The target is an IS110 family transposase from Gammaproteobacteria.

Target sequence: MSKRKFRSTALQDVDWTNVREKLKNQPVVVAVDVAKIDFYATLMTPDRQMHVILRWKHPLQTRALVETLQAQLAGMNFVVVMEPTGTYGDPLLDLLHQARIPVYRAAPNRTNKAAELYDGVPSMHDAKACYVIGRLHRKITPSAGSSRRHSNAS

Starting minibinder sequence: MNYKEAYDLPLGLVTEELKKKADEAMQEFKARADEIDRQFEEGKISSEEELRKARKKAFMDAVRYLKSEIEKANQ

The two are predicted to dock like this:
Amino acid sequence: MSKRKFRSTALQDVDWTNVREKLKNQPVVVAVDVAKIDFYATLMTPDRQMHVILRWKHPLQTRALVETLQAQLAGMNFVVVMEPTGTYGDPLLDLLHQARIPVYRAAPNRTNKAAELYDGVPSMHDAKACYVIGRLHRKITPSAGSSRRHSNAS
Amino acid sequence: MNYKEAYDLPLGLVTEELKKKADEAMQEFKARADEIDRQFEEGKISSEEELRKARKKAFMDAVRYLKSEIEKANQ
Repeated sequence: MSKRKFRSTALQDVDWTNVREKLKNQPVVVAVDVAKIDFYATLMTPDRQMHVILRWKHPLQTRALVETLQAQLAGMNFVVVMEPTGTYGDPLLDLLHQARIPVYRAAPNRTNKAAELYDGVPSMHDAKACYVIGRLHRKITPSAGSSRRHSNAS
Repeated sequence: MNYKEAYDLPLGLVTEELKKKADEAMQEFKARADEIDRQFEEGKISSEEELRKARKKAFMDAVRYLKSEIEKANQ
């Protein structure tokens, strides 16, 4: 891995042919770093490698992001992981649900503690946040969809 | 107040003037959101539900302003 190679790419500039070739048939986690305006995400495979770091402007590009994931990752097993945001990610969450894309949430306390472990690399702040969110997701669901514990107090 | 209006904003703005207005509106939203978050940290907003409502209102105000500016530009 080369130094300082976690640069983000604007959503409209991504070379999806190259990205898809790197992803192959592997399950993909799309780990989203929720912000107020400048959102970032990485596409991560089970070996925890990041294959691209996307950036887009929320909300103006939020629909474009979701449509791009549907088009470019069509037929692949992928899920989205994002923190439970309290608000700023809700429009993205709503669109992902309407698109029937599985979404899992990372616990905010775990994200903060994991980010502290990666402190000391400021030039990688956006990549670090996406990476931490993706690493905290405990499993990438195979093609059959996730079965997190469903039995609640039933 | 649901988020449907945010979904319907056009992708990419056709003029530099609209892009500038959108950037300015979103920066004003960010400043307002930062203040709301500061008020929560300071205890002036005491509940998470009140926080969520304030954040959502700030966001949707910016969205509605942008929608209005886009509609004006298209006339």

All structures and outcomes described here came from computation, and none was measured in the laboratory.

The first mutant, A22T, ranked higher than the starting design. Ala22, on the binder's second helix, had only grazed the target's Leu60, whereas threonine packed against it. The larger, branched side chain probably closed a gap beside this hydrophobic residue. The mutant became the parent, the design on which further swaps were made and against which they were judged.

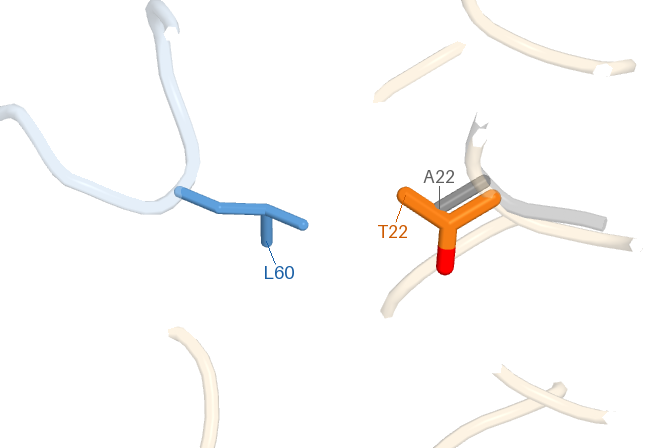
The A22T swap beside target Leu60, with the old side chain in gray, the new one in orange and the target in blue. The close-ups each come from a single predicted structure, whose polar contacts are dashed; a bond that most other predictions lack is treated as absent in the text.

F29P greatly reduced predicted binding. In the parent, Phe29 on helix 2 lay against the target's Lys36, Ile37 and Tyr88, but the mutant could not be placed reliably on the target. Proline both removes the aromatic surface and lacks the backbone NH that a helix uses for hydrogen bonding, so either loss could have been responsible.

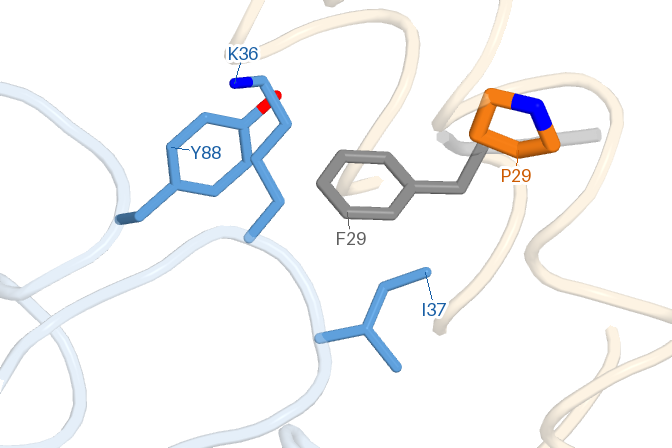
F29P with target Lys36, Ile37 and Tyr88.

F29W, at the same position, ranked far lower than the parent. Tryptophan preserved the aromatic character of the side chain facing target Lys36, Ile37 and Tyr88, although with a larger ring system. No dependable model of the complex emerged, so the contacts did not explain why it fared badly in this background. The parent kept Phe29.

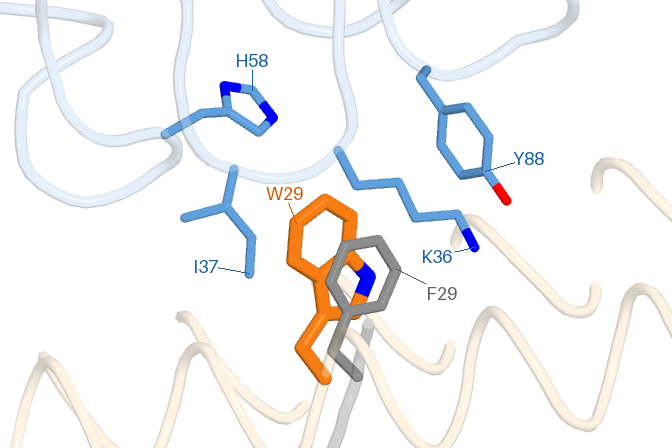
F29W among target Lys36, Ile37, His58 and Tyr88.

Combining K30R, A33I and D37E on helix 2 was expected to reduce affinity sharply. The binder's Lys30 had rested on target Ile37, its Ala33 against target Lys36 and Tyr88, and its Asp37 had formed a salt bridge with that same lysine. The mutant's binding mode was uncertain. Isoleucine may have crowded the site, or the longer glutamate may have misplaced the charge, but no single swap could be blamed.

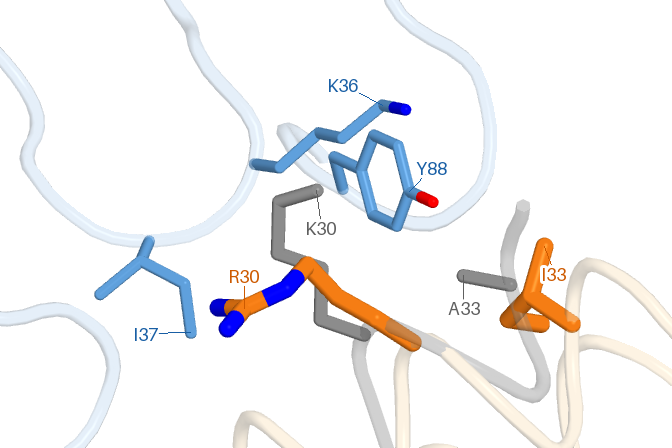
K30R and A33I near target Lys36, Ile37 and Tyr88.

With F59D, predicted binding was reduced. Phe59, on the binder's third helix, had covered the target's His58, Pro59 and Pro91, and aspartate exchanged that packing for a hydrogen bond to His58. On helix 1, binder Tyr7 gained contact with both prolines but lost its hydrogen bonds to target Arg63 and Asp94. Proline rings present a nonpolar surface, which probably suited a phenyl ring better than a carboxylate. The swap was dropped.

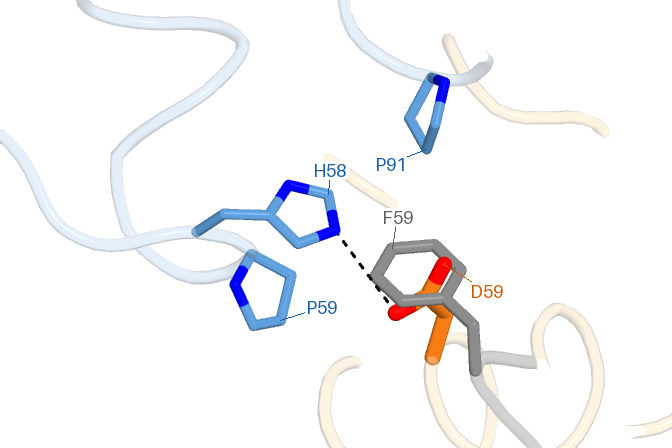
F59D facing target His58, Pro59 and Pro91.

The mutant carrying D34Q, D37I and R55Y ranked much lower, and its position on the target was unresolved. In the parent, Asp34 and Asp37 both formed salt bridges with target Lys36, while Arg55 on helix 3 hydrogen-bonded to the backbone of target Gly86 and leaned on target Tyr88. Removing the negative charges around the lysine was a plausible cause, although it could not be separated from the change at position 55.

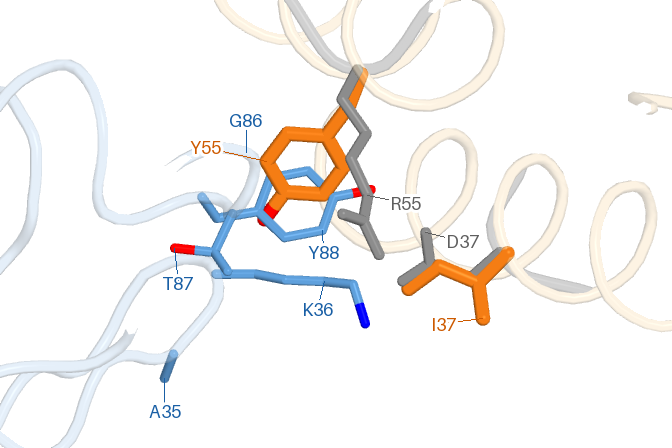
R55Y and D37I, laid onto the parent's pose, with target Lys36, Gly86, Thr87 and Tyr88.

Y3F, Y7L and F59W together caused a large drop in predicted binding. The binder's Tyr3 had packed against target Asp90 and Pro91, and its Tyr7 had touched target Leu95 while hydrogen-bonding to target Asp94 and Gln98. Leucine cannot make those side-chain hydrogen bonds, and tryptophan added bulk over the target's prolines. Either might have mattered, but there was no trustworthy complex in which to check.

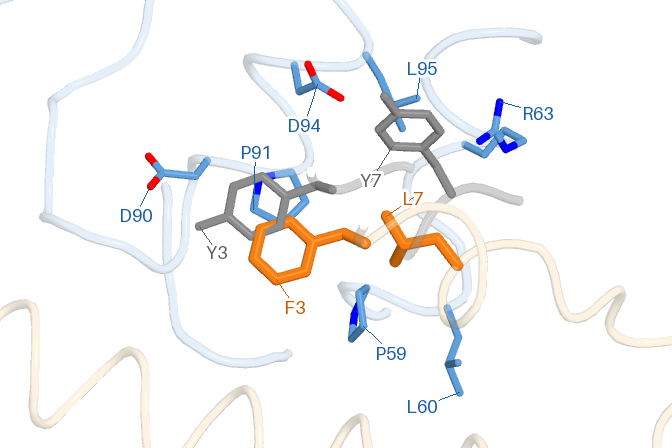
Y7L and Y3F with target Arg63, Asp90, Pro91, Asp94 and Leu95.

A mutant with Y3F, L13N and F29M also ranked far below the parent, with no well-defined binding mode. Binder Leu13 lay in a loop and had no lasting contact with the target. The other swaps removed the hydroxyl of binder Tyr3 and replaced the flat ring at position 29 with a flexible chain. Poorer packing against target Ile37 and Tyr88 was one possible explanation.

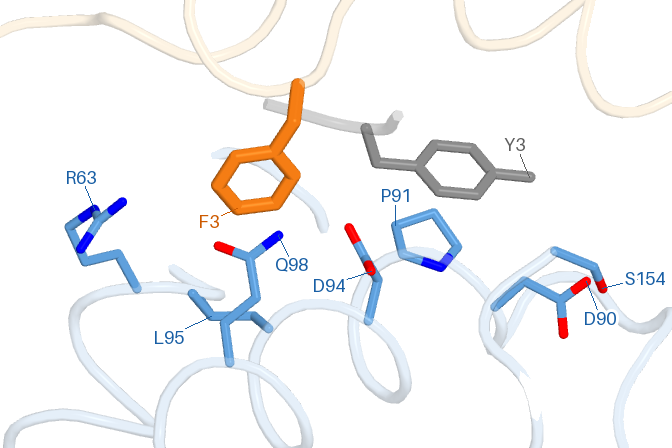
Y3F, superimposed on the parent's pose, near target Asp90, Pro91 and Asp94.

A33Q was expected to reduce affinity. Glutamine kept alanine's contacts with target Lys36 and Tyr88 and added a hydrogen bond to the lysine's backbone, but the binder shifted. Although some new contacts formed, binder Tyr7 lost its hydrogen bond to target Asp94, and binder Asp8 lost its salt bridge to target Arg63. Making room for a longer side chain apparently cost more across the interface than it gained locally, and Ala33 stayed.

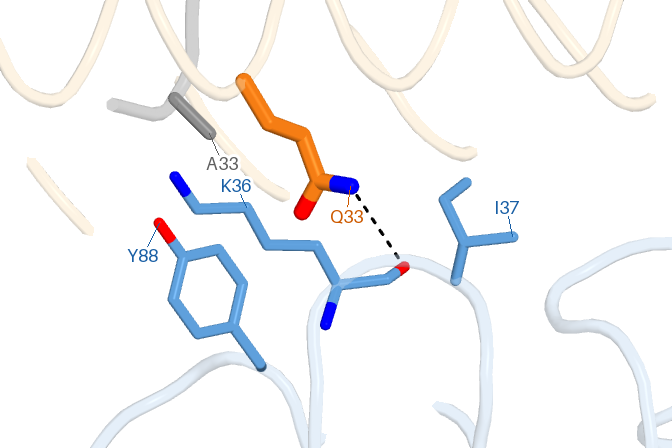
A33Q beside target Lys36, Ile37 and Tyr88.

F29Y ranked lower than the parent. The swap added only a hydroxyl to the ring that had lain against target Lys36, Ile37 and Tyr88. Burying a hydroxyl without a partner is costly, but the mutant's placement was too uncertain to show whether that happened. The parent still carried A22T alone.

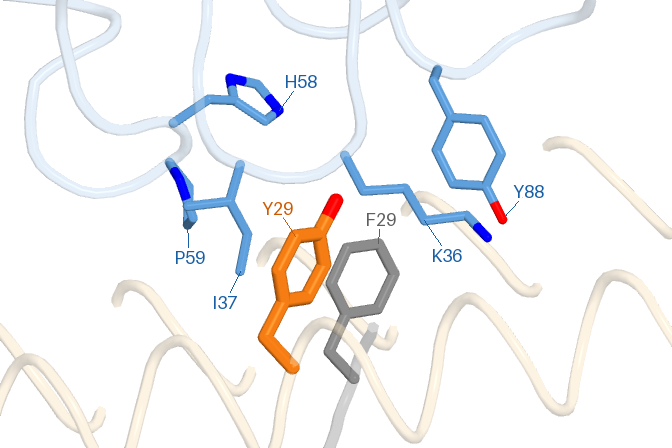
F29Y with target Lys36, Ile37, His58, Pro59 and Tyr88.

D23E, F29W and R55Q together improved predicted binding. On helix 2, position 23 made no steady target contact before or after, and Trp29 packed against the same target residues as phenylalanine had. Gln55 stayed against target Tyr88 and traded arginine's hydrogen bond to the backbone of target Gly86 for one to target Thr87, which binder Arg52 now touched as well. Since F29W alone had ranked far lower, its effect evidently depended on the accompanying swaps. Perhaps the shorter residue at 55 let the larger ring settle beside target Tyr88. All three swaps passed into the new parent.

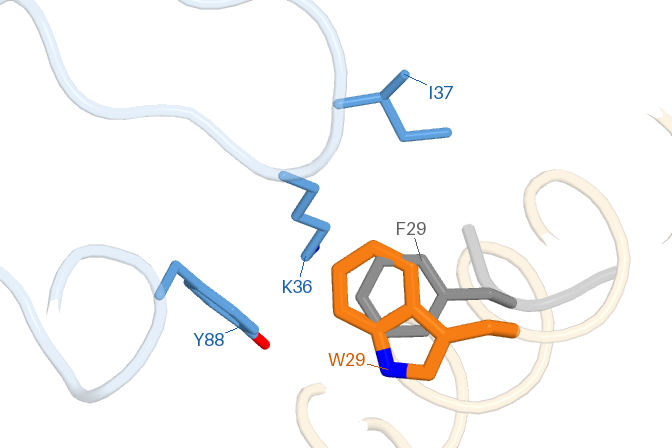
F29W in the triple mutant, with target Lys36, Ile37 and Tyr88.

R52A left predicted binding essentially unchanged. Arg52 on helix 3 had packed against target Thr87, which alanine scarcely reached. That contact therefore seemed to contribute little, a reminder that a residue can touch the target without carrying the interface. The parent retained arginine.

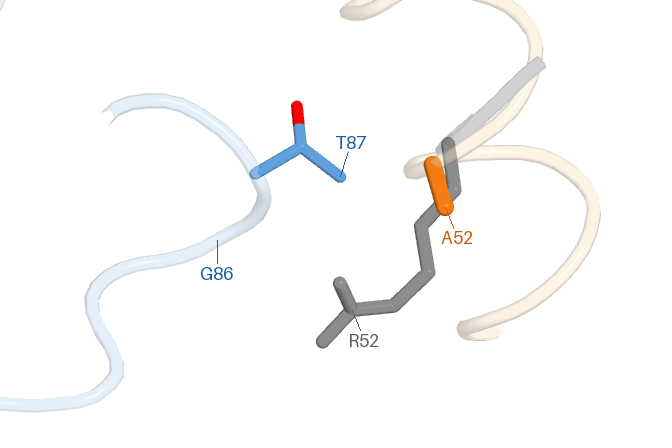
R52A near target Gly86 and Thr87.

T22Y was expected to enhance affinity. Tyrosine maintained the packing against target Leu60 and also hydrogen-bonded to its backbone, so its combination of a broad ring and a polar tip probably suited the site. Elsewhere, binder Tyr7 packed against target Thr62 and Arg63 but lost a backbone hydrogen bond involving the latter, and binder Lys4 came close to that like-charged arginine. The binder's Met26 and Phe59 lost touch with target Ile37 and His58, respectively. This mutant became the parent.

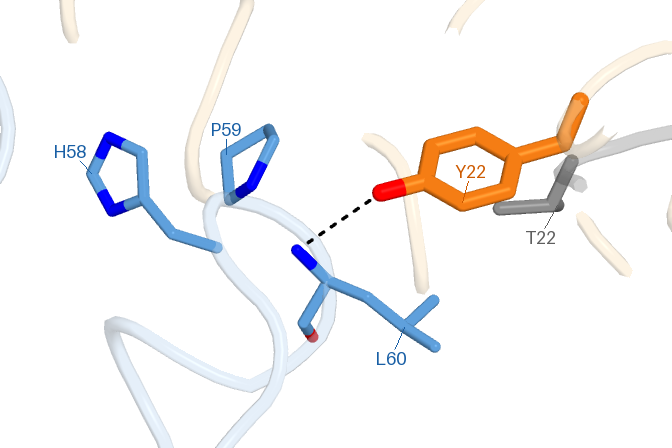
T22Y beside target His58, Pro59 and Leu60.

With D34N, D37E and F59W, predicted binding fell steeply, and no convincing complex was obtained. Asparagine removed a charge that had paired with target Lys36. Glutamate lengthened a side chain that had engaged both that lysine and target Tyr88, while tryptophan enlarged the ring over target Pro59 and Pro91. Each swap looked conservative, yet the set was not tolerated, suggesting narrow requirements for charge or shape.

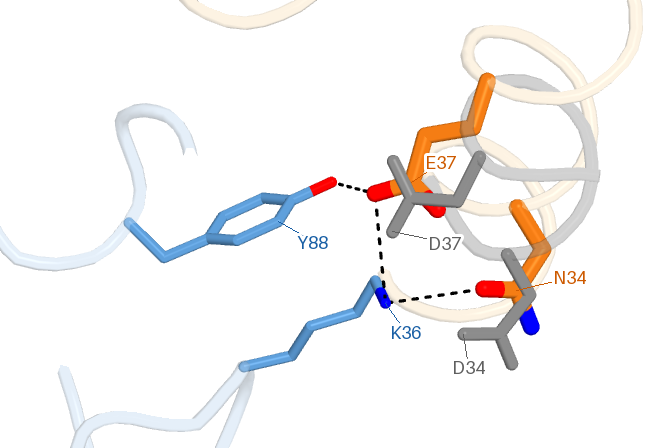
D37E and D34N with target Lys36 and Tyr88.

A33D ranked far lower than the parent. An acid near target Lys36 might look attractive, but the mutant had no reliable bound arrangement. Binder Ala33 had nestled against that lysine and target Tyr88, where aspartate probably introduced both bulk and a partly buried charge, close to the binder's own Asp34 and Asp37.

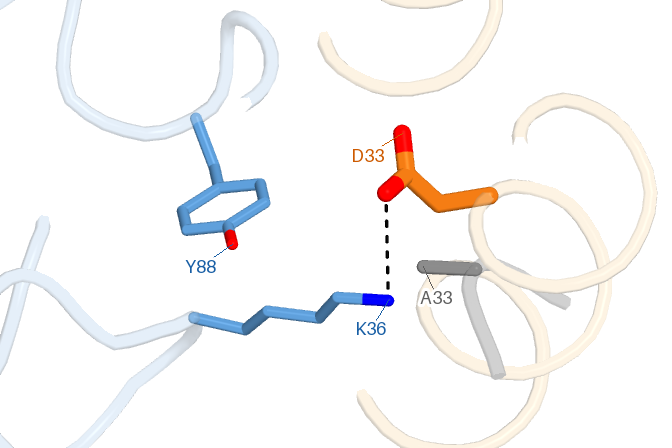
A33D next to target Lys36 and Tyr88.

The combination of A33R, D34E and K56A strongly reduced predicted binding and left the binder's placement in doubt. It put a long side chain at position 33, extended an acid paired with target Lys36, and trimmed a helix 3 lysine that had rested on target Thr87. Crowding at 33 would agree with the earlier single swaps there, although this mutant did not isolate it.

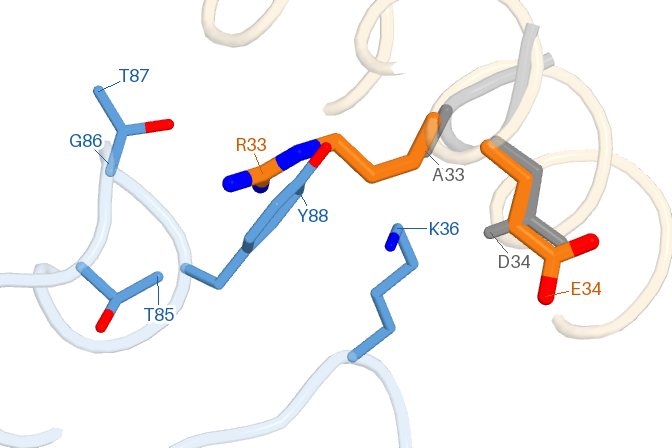
A33R and D34E, overlaid on the parent's pose, with target Lys36, Thr87 and Tyr88.

A33L, Q55L and F59L were together expected to reduce affinity greatly, and the complex could not be modelled with confidence. Leucine was bulkier than binder Ala33, could not reproduce the hydrogen bonds from Gln55 to target Thr87, and lacked the flat face that Phe59 presented to the target's prolines. Any of these differences could have contributed, and the parent was retained.

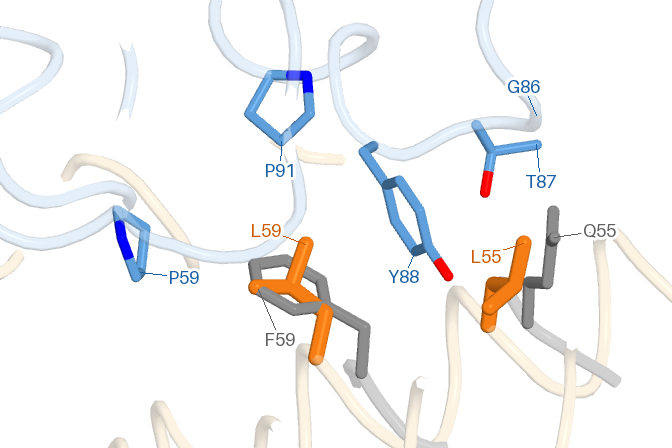
Q55L and F59L with target Pro59, Thr87, Tyr88 and Pro91.

The best design overall was thus the T22Y mutant, which differed from the start by A22Y, D23E, F29W and R55Q. It ranked far higher than the starting design, and its interface was predicted with confidence.

Final sequence: MNYKEAYDLPLGLVTEELKKKYEEAMQEWKARADEIDRQFEEGKISSEEELRKAQKKAFMDAVRYLKSEIEKANQ

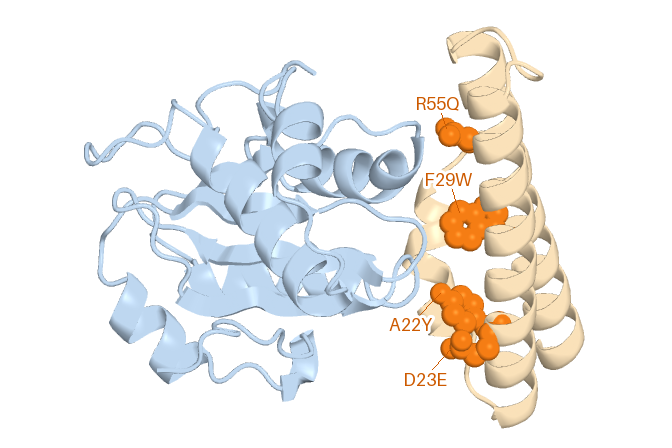
The whole final complex, with the target in pale blue, the binder in pale orange and the side chains that differ from the start as orange spheres.

Against this target, the predictions favored aromatic packing supported by well-placed polar groups. On binder helix 2, that meant tyrosine at 22 to reach target Leu60 and its backbone, a small alanine at 33 against target Lys36 and Tyr88, and phenylalanine or tryptophan at 29, the latter only alongside D23E and R55Q. On helix 3, they favored Phe59 over target Pro59 and Pro91 and, as part of that triple swap, Gln55 hydrogen-bonding to target Thr87, while the Arg52 side chain appeared dispensable. The best design also kept Asp34 and Asp37 around target Lys36, and Tyr3, Tyr7 and Asp8 along target Arg63 and the target helix bearing Asp90 and Asp94, although none of these binder residues was tested alone. The changes to avoid were larger or charged residues at 33, proline, tyrosine or an unaccompanied tryptophan at 29, and an acid at 59.